User: The target is a DUF3168 domain-containing protein from Actinomycetes.

Target sequence: MECLEILVGVFQRLGLQVFTGTWPALPASDYAVLLPLVDIYDLHADNTPSVEIQYVRINLFSQENYLPLVHRLLPLLRQKDLTITERRYIGHDPETGYHHYAVEVALTTDPH

Starting minibinder sequence: SRLLIFIEVVSQLIARTRDVEAARENADLLAEYRAASAAGPRGAGSPAFRAKERELRRRFDRMLTRRLRQ

Predicted complex (target, then binder):
């Protein structure tokens, strides 16, 4: 199962609007935007790929308190065996009222 | 690094929108990243490049904060 498909399921369980492959349109007060990377390989010395690593940047946006969303998200990511490679609070836009929190995850799979 | 790839993904998404300011900001980030990366054989690994990459990451993230809602 692809990392992006796993993540869509996670956000469905959270009940959070999620945008993948599109620019968000008319988003709710809490939503997510996923930015996928595809076809990243970790090469061995014999020049053949040994694994495929799929990275996705998760952008959480909330006009409310973002911390409860992060606290619900992170355990679900770990339950799905996703590696959290980075997470940080980005900032708050006073014009729109959104807080922005970023999580980057990795899934290691067999090469196609 | 992954930052360049994320900037490129956003370029493709922006092409499907009418957010002209986001498109301009993202294009500037892309051009600056490529210029810094091309500064020589050691450019991508140098302390100066790493400092520039951190700056570009902050600007990219702030642009997303302002623009990924339209």
């Amino acid at each position: 199962m692809e990392c992006l498909e796993i993540l869509v399921g996670v956000f469905q369980r959270l009940g959070l609007q999620v945008f993948t492959g599109t620019w968000p349109a008319l988003p709710a007060s809490d939503y997510a935007v996923l930015l996928p990377l595809v076809d990243i390989y970790d090469l061995h010395a014999d020049n053949t790929p040994s694994v495929e690593i799929q990275y996705v940047r998760i952008n959480l946006f909330s006009q409310e308190n973002y911390l409860p969303l992060v606290h619900r998200l992170l355990p679900l990511l770990r339950q799905k065996d996703l590696t959290i490679t980075e997470r940080r609070y980005i900032g708050h836009d006073p014009e729109t009222g959104y807080h922005h929190y970023a999580v980057e995850v990795a899934l290691t799979t067999d090469p196609h | 690094s992954r930052l360049l790839i994320f900037i490129e993904v956003v370029s493709q998404l922006i092409a499907r929108t009418r957010d002209v300011e986001a498109a301009r900001e993202n294009a500037d980030l892309l051009a600056e990243y490529r210029a810094a990366s091309a500064a020589g054989p050691r450019g991508a690994g140098s302390p100066a490049f790493r400092a520039k990459e951190r700056e570009l990451r902050r600007r990219f993230d702030r642009m997303l904060t302002r623009r990924l809602r339209q």

All structures and effects discussed here come from computation, not from laboratory measurement.

What happens when binder Leu13 changes to Ala and Leu64 to Tyr?

Reply: This variant is less likely to bind, by the model. In the parent sequence, Leu13 in helix 1 rests against target Gly21, Thr22 and Trp23, while Leu64 in helix 4 only grazes the target's strands. Alanine may leave a gap and tyrosine may crowd the interface, but the variant has no reliable placement, and the two effects cannot be separated.

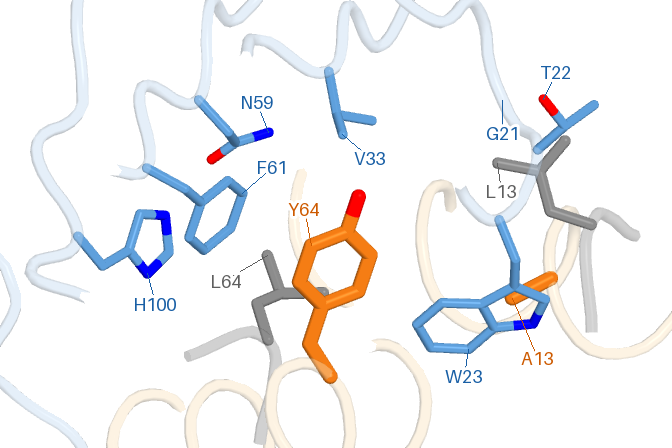
Leu13 to Ala and Leu64 to Tyr, with old side chains in gray, new ones in orange, and target residues including Trp23, Asn59 and Phe61 in blue. The close-ups each come from a single predicted structure, whose polar contacts are dashed; the text follows the consensus of the predictions, so the two can differ.

User: What about binder Arg66 to Tyr, in helix 4?

Reply: The predicted effect is negative. Arg66 has only a marginal contact with target Asp93, and the tyrosine variant cannot be placed with confidence. A positive charge near that acidic residue may help, though so faint a contact explains little.

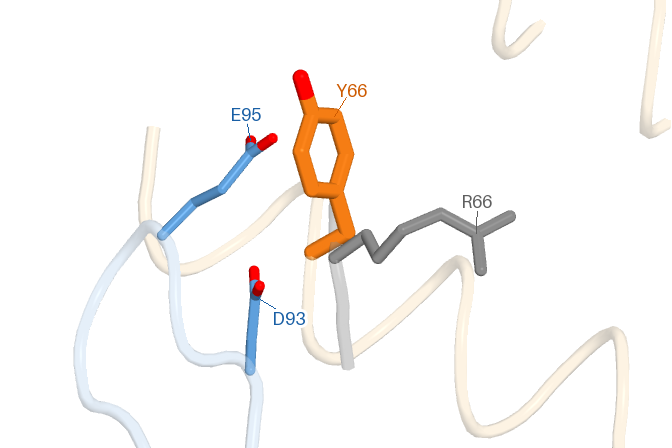
Arg66 to Tyr, overlaid on the parent pose, near target Asp93 and Glu95.

User: And binder Thr17 to Val with Leu68 to Ile?

Reply: The pair is predicted to destabilize the complex. Thr17 in helix 1 touches target Trp23. Leu68, in the binder's tail, lies against target Trp23, Pro24, Val33, Asn59 and Phe61. Both replacements roughly preserve size while altering polarity or branching, but no dependable pose emerges to show which matters.

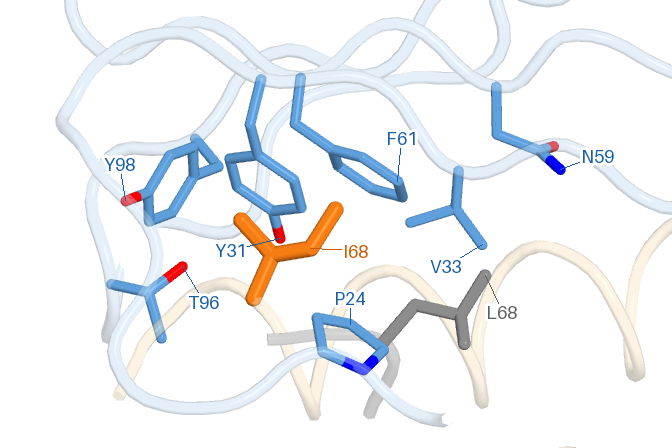
Leu68 to Ile, overlaid on the parent pose, with target Pro24, Tyr31, Val33 and Phe61.

User: How does binder Leu68 to Val fare alone?

Reply: The predicted effect is about neutral, and the parent sequence stays. The shorter valine keeps neither leucine's steady packing nor its backbone hydrogen bond to target Tyr31. Binder Val10, Ile14 and Arg67 also lose contacts with target Trp23. The contacts do not explain why these losses are tolerated.

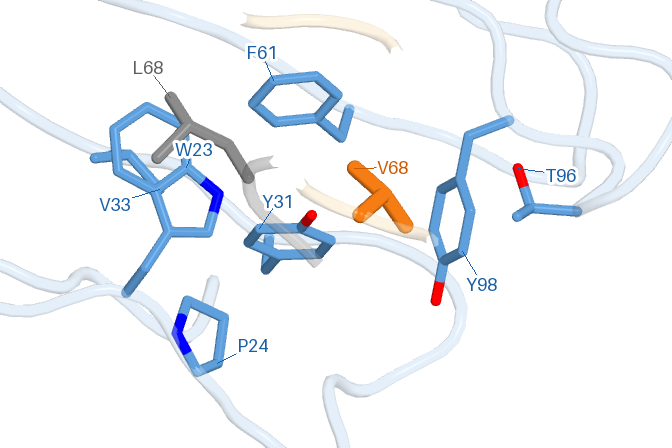
Leu68 to Val among target Trp23, Pro24, Tyr31, Val33 and Phe61.

User: What follows from binder Arg2 to Leu and Thr65 to His?

Reply: By the model, binding becomes less likely. Arg2, just before helix 1, forms a salt bridge with target Glu104 and lies along Leu37 and Tyr55. Thr65 in helix 4 touches target Asp93 and hydrogen-bonds to His100. Leucine cannot form the salt bridge, and histidine needs more room than threonine. Either could be responsible, and the variant's placement is uncertain.

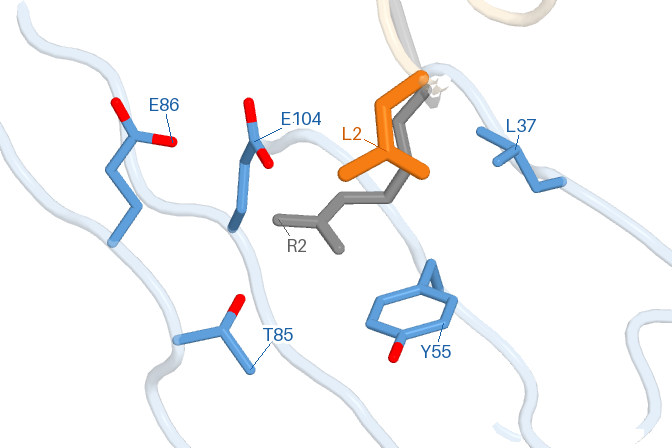
Arg2 to Leu, overlaid on the parent pose, beside target Leu37, Tyr55 and Glu104.

User: What about binder Thr65 to Glu?

Reply: This change is predicted to destabilize the complex. It replaces the small hydrogen-bonding partner of target His100 with a longer, negative side chain, which target Asp93 could repel. With no trustworthy pose, that is an inference. Limited room would fit both this result and the histidine variant.

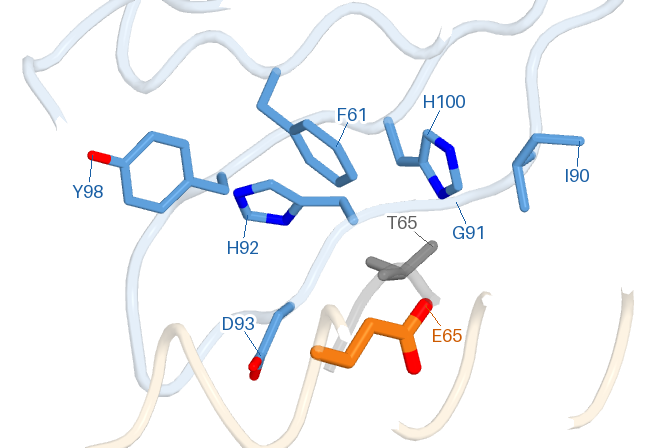
Thr65 to Glu with target Asp93, Tyr98 and His100.

User: And binder Phe6 to Gln, in helix 1?

Reply: The predicted effect is strongly positive, and this variant becomes the parent sequence. Phenylalanine lies against target Leu35, Leu37, Arg57 and Glu104. Glutamine keeps the Leu37 contact and hydrogen-bonds to both charged residues. Its amide can donate and accept hydrogen bonds, so it probably satisfies this polar patch better than a nonpolar ring does. Binder Arg67 also gains packing against target Trp23.

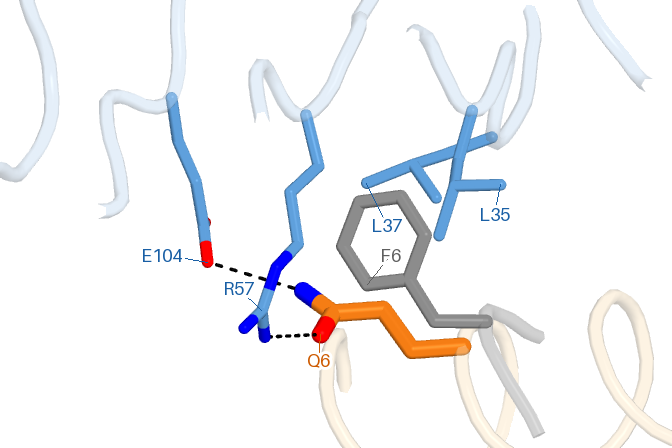
Phe6 to Gln facing target Leu35, Leu37, Arg57 and Glu104.

User: What do binder Arg62 to Glu and Met63 to Phe do in helix 4?

Reply: Together they make binding much more likely, by the model, and both join Gln6 in the parent sequence. Position 62 only brushes target Ile90 before and after, and position 63 has no stable target contact with either side chain.

The differences appear in the binder's C-terminal region. Arg69 gains packing with target Pro27 and Tyr98 and a hydrogen bond to Tyr31, while leaving Thr96. Binder Arg67 loses its packing against target Trp23. The pair may alter how helix 4 presents the tail, but direct contacts do not explain the gain, and neither change can take the credit alone.

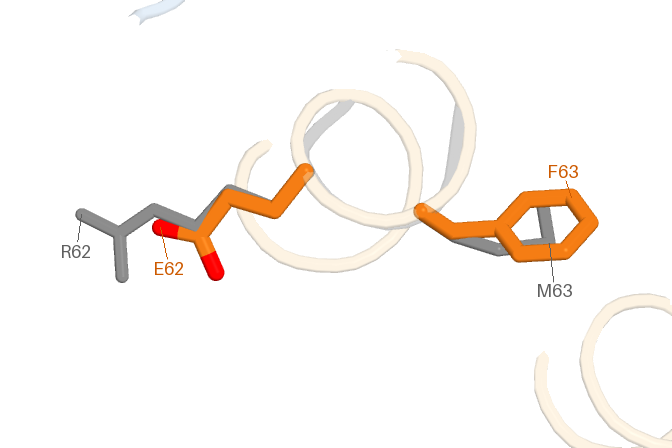
Arg62 to Glu and Met63 to Phe, with no target residue close enough to be drawn.

User: How about binder Ile5 to Val with Leu13 to Ala?

Reply: These helix 1 changes are predicted to destabilize the complex greatly. Position 5 keeps target Leu37 but loses Val38, and position 13 keeps target Trp23 but loses Gly21. Binder Arg16 also gives up its hydrogen bond to the Gly21 backbone. Both side chains shrink, probably loosening the helix's fit, though this variant cannot apportion the cost.

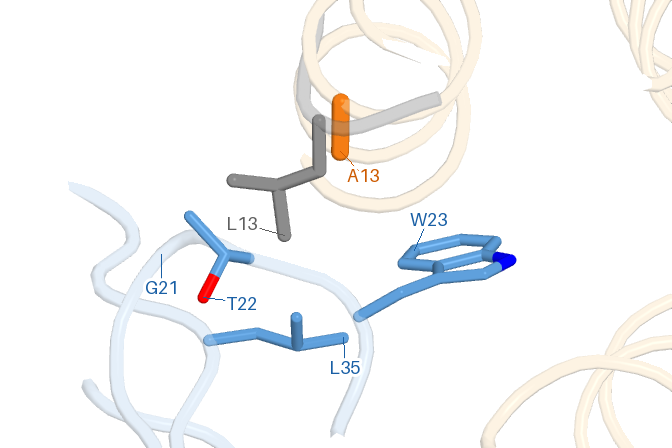
Leu13 to Ala near target Gly21, Thr22, Trp23 and Leu35.

User: And binder Leu13 to Gly with Arg69 to Met?

Reply: The predicted effect is strongly negative. Glycine loses target Gly21, scarcely reaches Trp23 and tends to weaken helices. Methionine settles against target Phe61, Asp93 and Tyr98, but lacks arginine's Pro27 contact and hydrogen bond to Tyr31. The backbone bond between binder Gln70 and target Pro24 also disappears. Both changes could contribute.

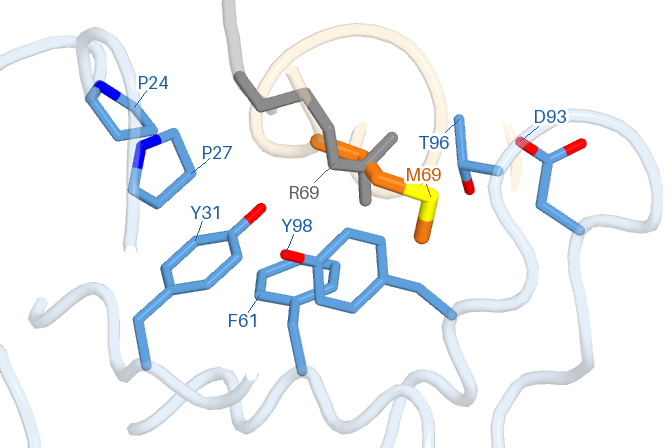
Arg69 to Met among target Pro27, Tyr31, Phe61, Asp93 and Tyr98.

User: What happens with binder Leu13 to Ala and Asn26 to His?

Reply: The model makes this variant far less likely to bind. Ala13 still touches target Trp23 but no longer reaches Gly21. Position 26, in helix 2, makes no lasting target contact as either residue. Elsewhere, binder Arg69 trades target Pro27 and Tyr31 for Thr96 and a salt bridge with Asp93. Losing Leu13 is the likelier cause, although an indirect effect of histidine remains possible.

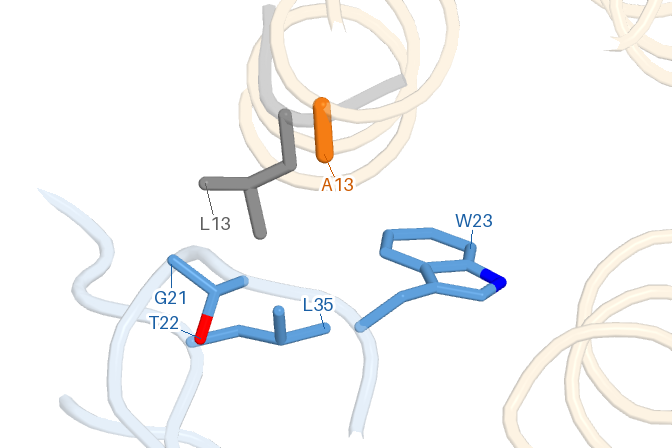
Leu13 to Ala beside target Gly21, Thr22 and Trp23.

User: What does binder Ile5 to Val do by itself?

Reply: Predicted stability is essentially unchanged, and the parent sequence keeps Ile5. Valine touches target Leu37 and Val38 just as isoleucine does. Both are branched and hydrophobic, and the extra carbon appears dispensable. This points toward Leu13 to Ala as the main cost when those two changes are paired.

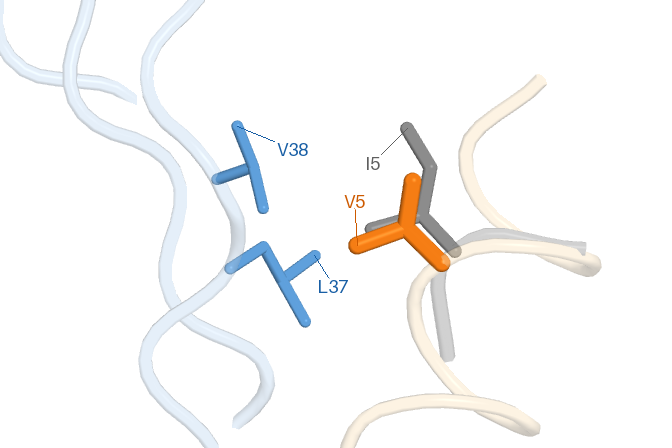
Ile5 to Val against target Leu37 and Val38.

User: And binder Ile5 to Val together with Glu8 to Gln?

Reply: Here the predicted effect is negative. Val5 retains target Leu37 but loses Val38, while position 8, also in helix 1, has no consistent target contact before or after. Since valine alone is neutral, the cost seems to come from removing the Glu8 charge or from the combination. The contacts leave the mechanism unclear.

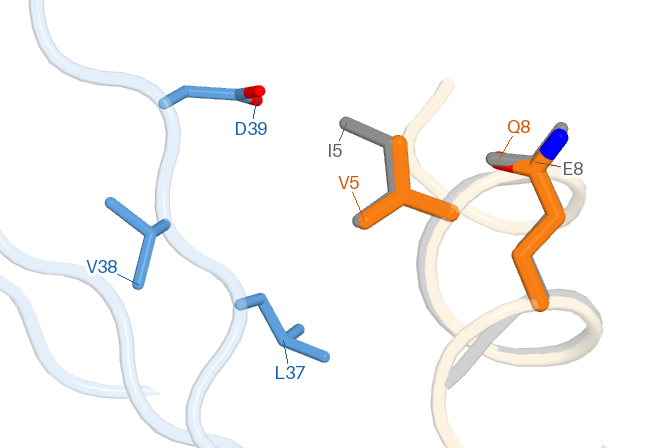
Ile5 to Val and Glu8 to Gln near target Leu37, Val38 and Asp39.

User: What about binder Leu68 to Phe?

Reply: Binding is less likely, by the model. Phenylalanine keeps all of leucine's partners and adds target Leu35, but binder Gln70 loses its backbone hydrogen bond with target Pro24. The larger ring may nudge the tail out of position, which would fit the tolerance for the smaller valine in the starting sequence. Touching more of the target need not improve a design.

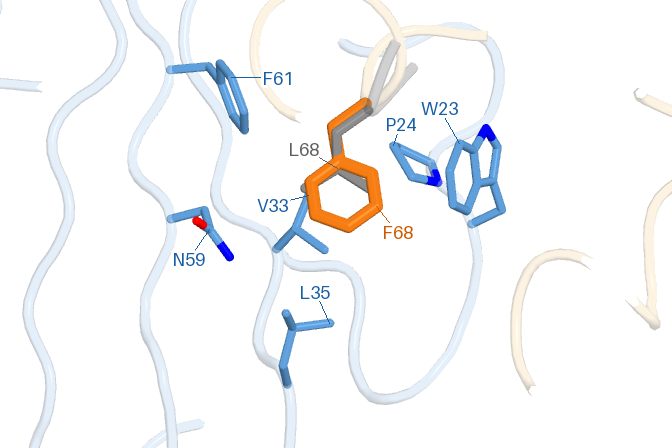
Leu68 to Phe among target Trp23, Pro24, Val33, Leu35, Asn59 and Phe61.

User: How does binder Leu13 to Ala fare alone?

Reply: It is predicted to destabilize the complex severely. Leucine lies against target Gly21 and Trp23, whereas alanine only skims Gly21. Binder Arg16 loses its hydrogen bond to Gly21, and binder Thr17 and Leu68 lose packing with target Trp23 and Pro24, respectively. Leucine's hydrophobic bulk probably seats helix 1 against this target loop. Its loss could account for much of the cost in every variant that shortens position 13.

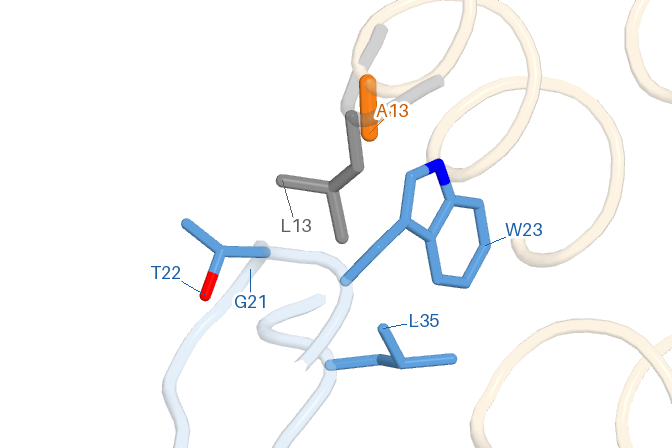
Leu13 to Ala facing target Gly21, Thr22, Trp23 and Leu35.

User: And binder Phe60 to Asp with Arg67 to Ile, in helix 4?

Reply: The pair has a negative predicted effect. Phe60 lightly touches target Arg57, and aspartate forms no steady contact despite its complementary charge. Ile67 keeps the hydrogen bond to target Trp23, which uses the binder's backbone. Binder Gln6 loses its hydrogen bond to target Glu104, and binder Val10 leaves Trp23, although binder Arg57 gains a salt bridge with target Glu86. Removing the ring may disturb the binder's own packing, but neither change is isolated.

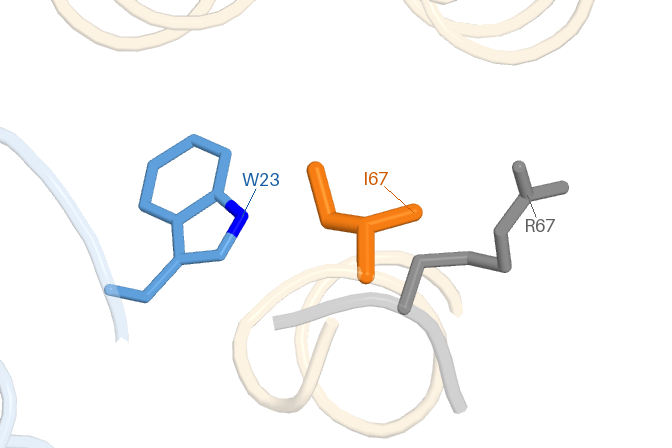
Arg67 to Ile beside target Trp23.

User: Which design is best overall, and what does this target want from a binder?

Reply: The best design carries Phe6 to Gln, Arg62 to Glu and Met63 to Phe, and by the model it is far more likely to bind than the start.

Its sequence is: SRLLIQIEVVSQLIARTRDVEAARENADLLAEYRAASAAGPRGAGSPAFRAKERELRRRFDEFLTRRLRQ

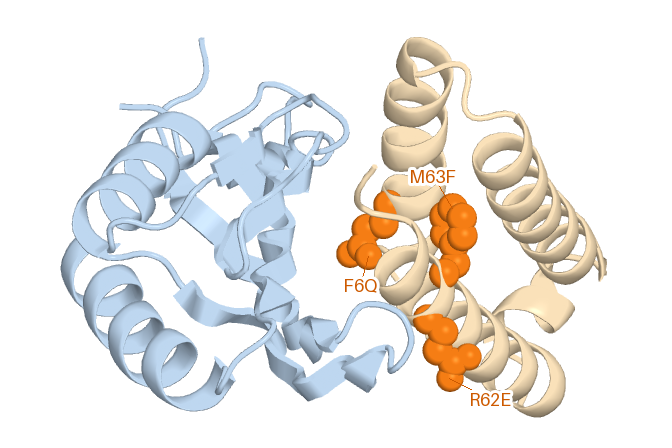
The whole final complex, with the target in pale blue, the binder in pale orange and side chains that differ from the start as orange spheres.

Most clearly, the predictions favor a substantial hydrophobic side chain, leucine, at binder position 13 against target Gly21 and Trp23, and glutamine at position 6 to hydrogen-bond with target Arg57 and Glu104. Binder Val10, Ile14 and Thr17 add packing around Trp23, and position 5 accepts isoleucine or valine against target Leu37 and Val38.

In helix 4, they favor the small, polar Thr65 beside target His100, and Glu62 with Phe63 as a pair. Binder Asp61 forms salt bridges with target Arg57 and Arg88, though no variant tests it. Binder Arg2 and Arg69 make polar contacts with target Glu104 and Tyr31, respectively, but their support comes only from paired changes. Leucine suits position 68, with valine tolerated in the starting sequence.

The predictions argue against alanine or glycine at binder position 13, glutamate at 65, tyrosine at 66 and phenylalanine at 6 or 68. They also favor care with residues that hardly reach the target, since changes there can move the outcome in either direction.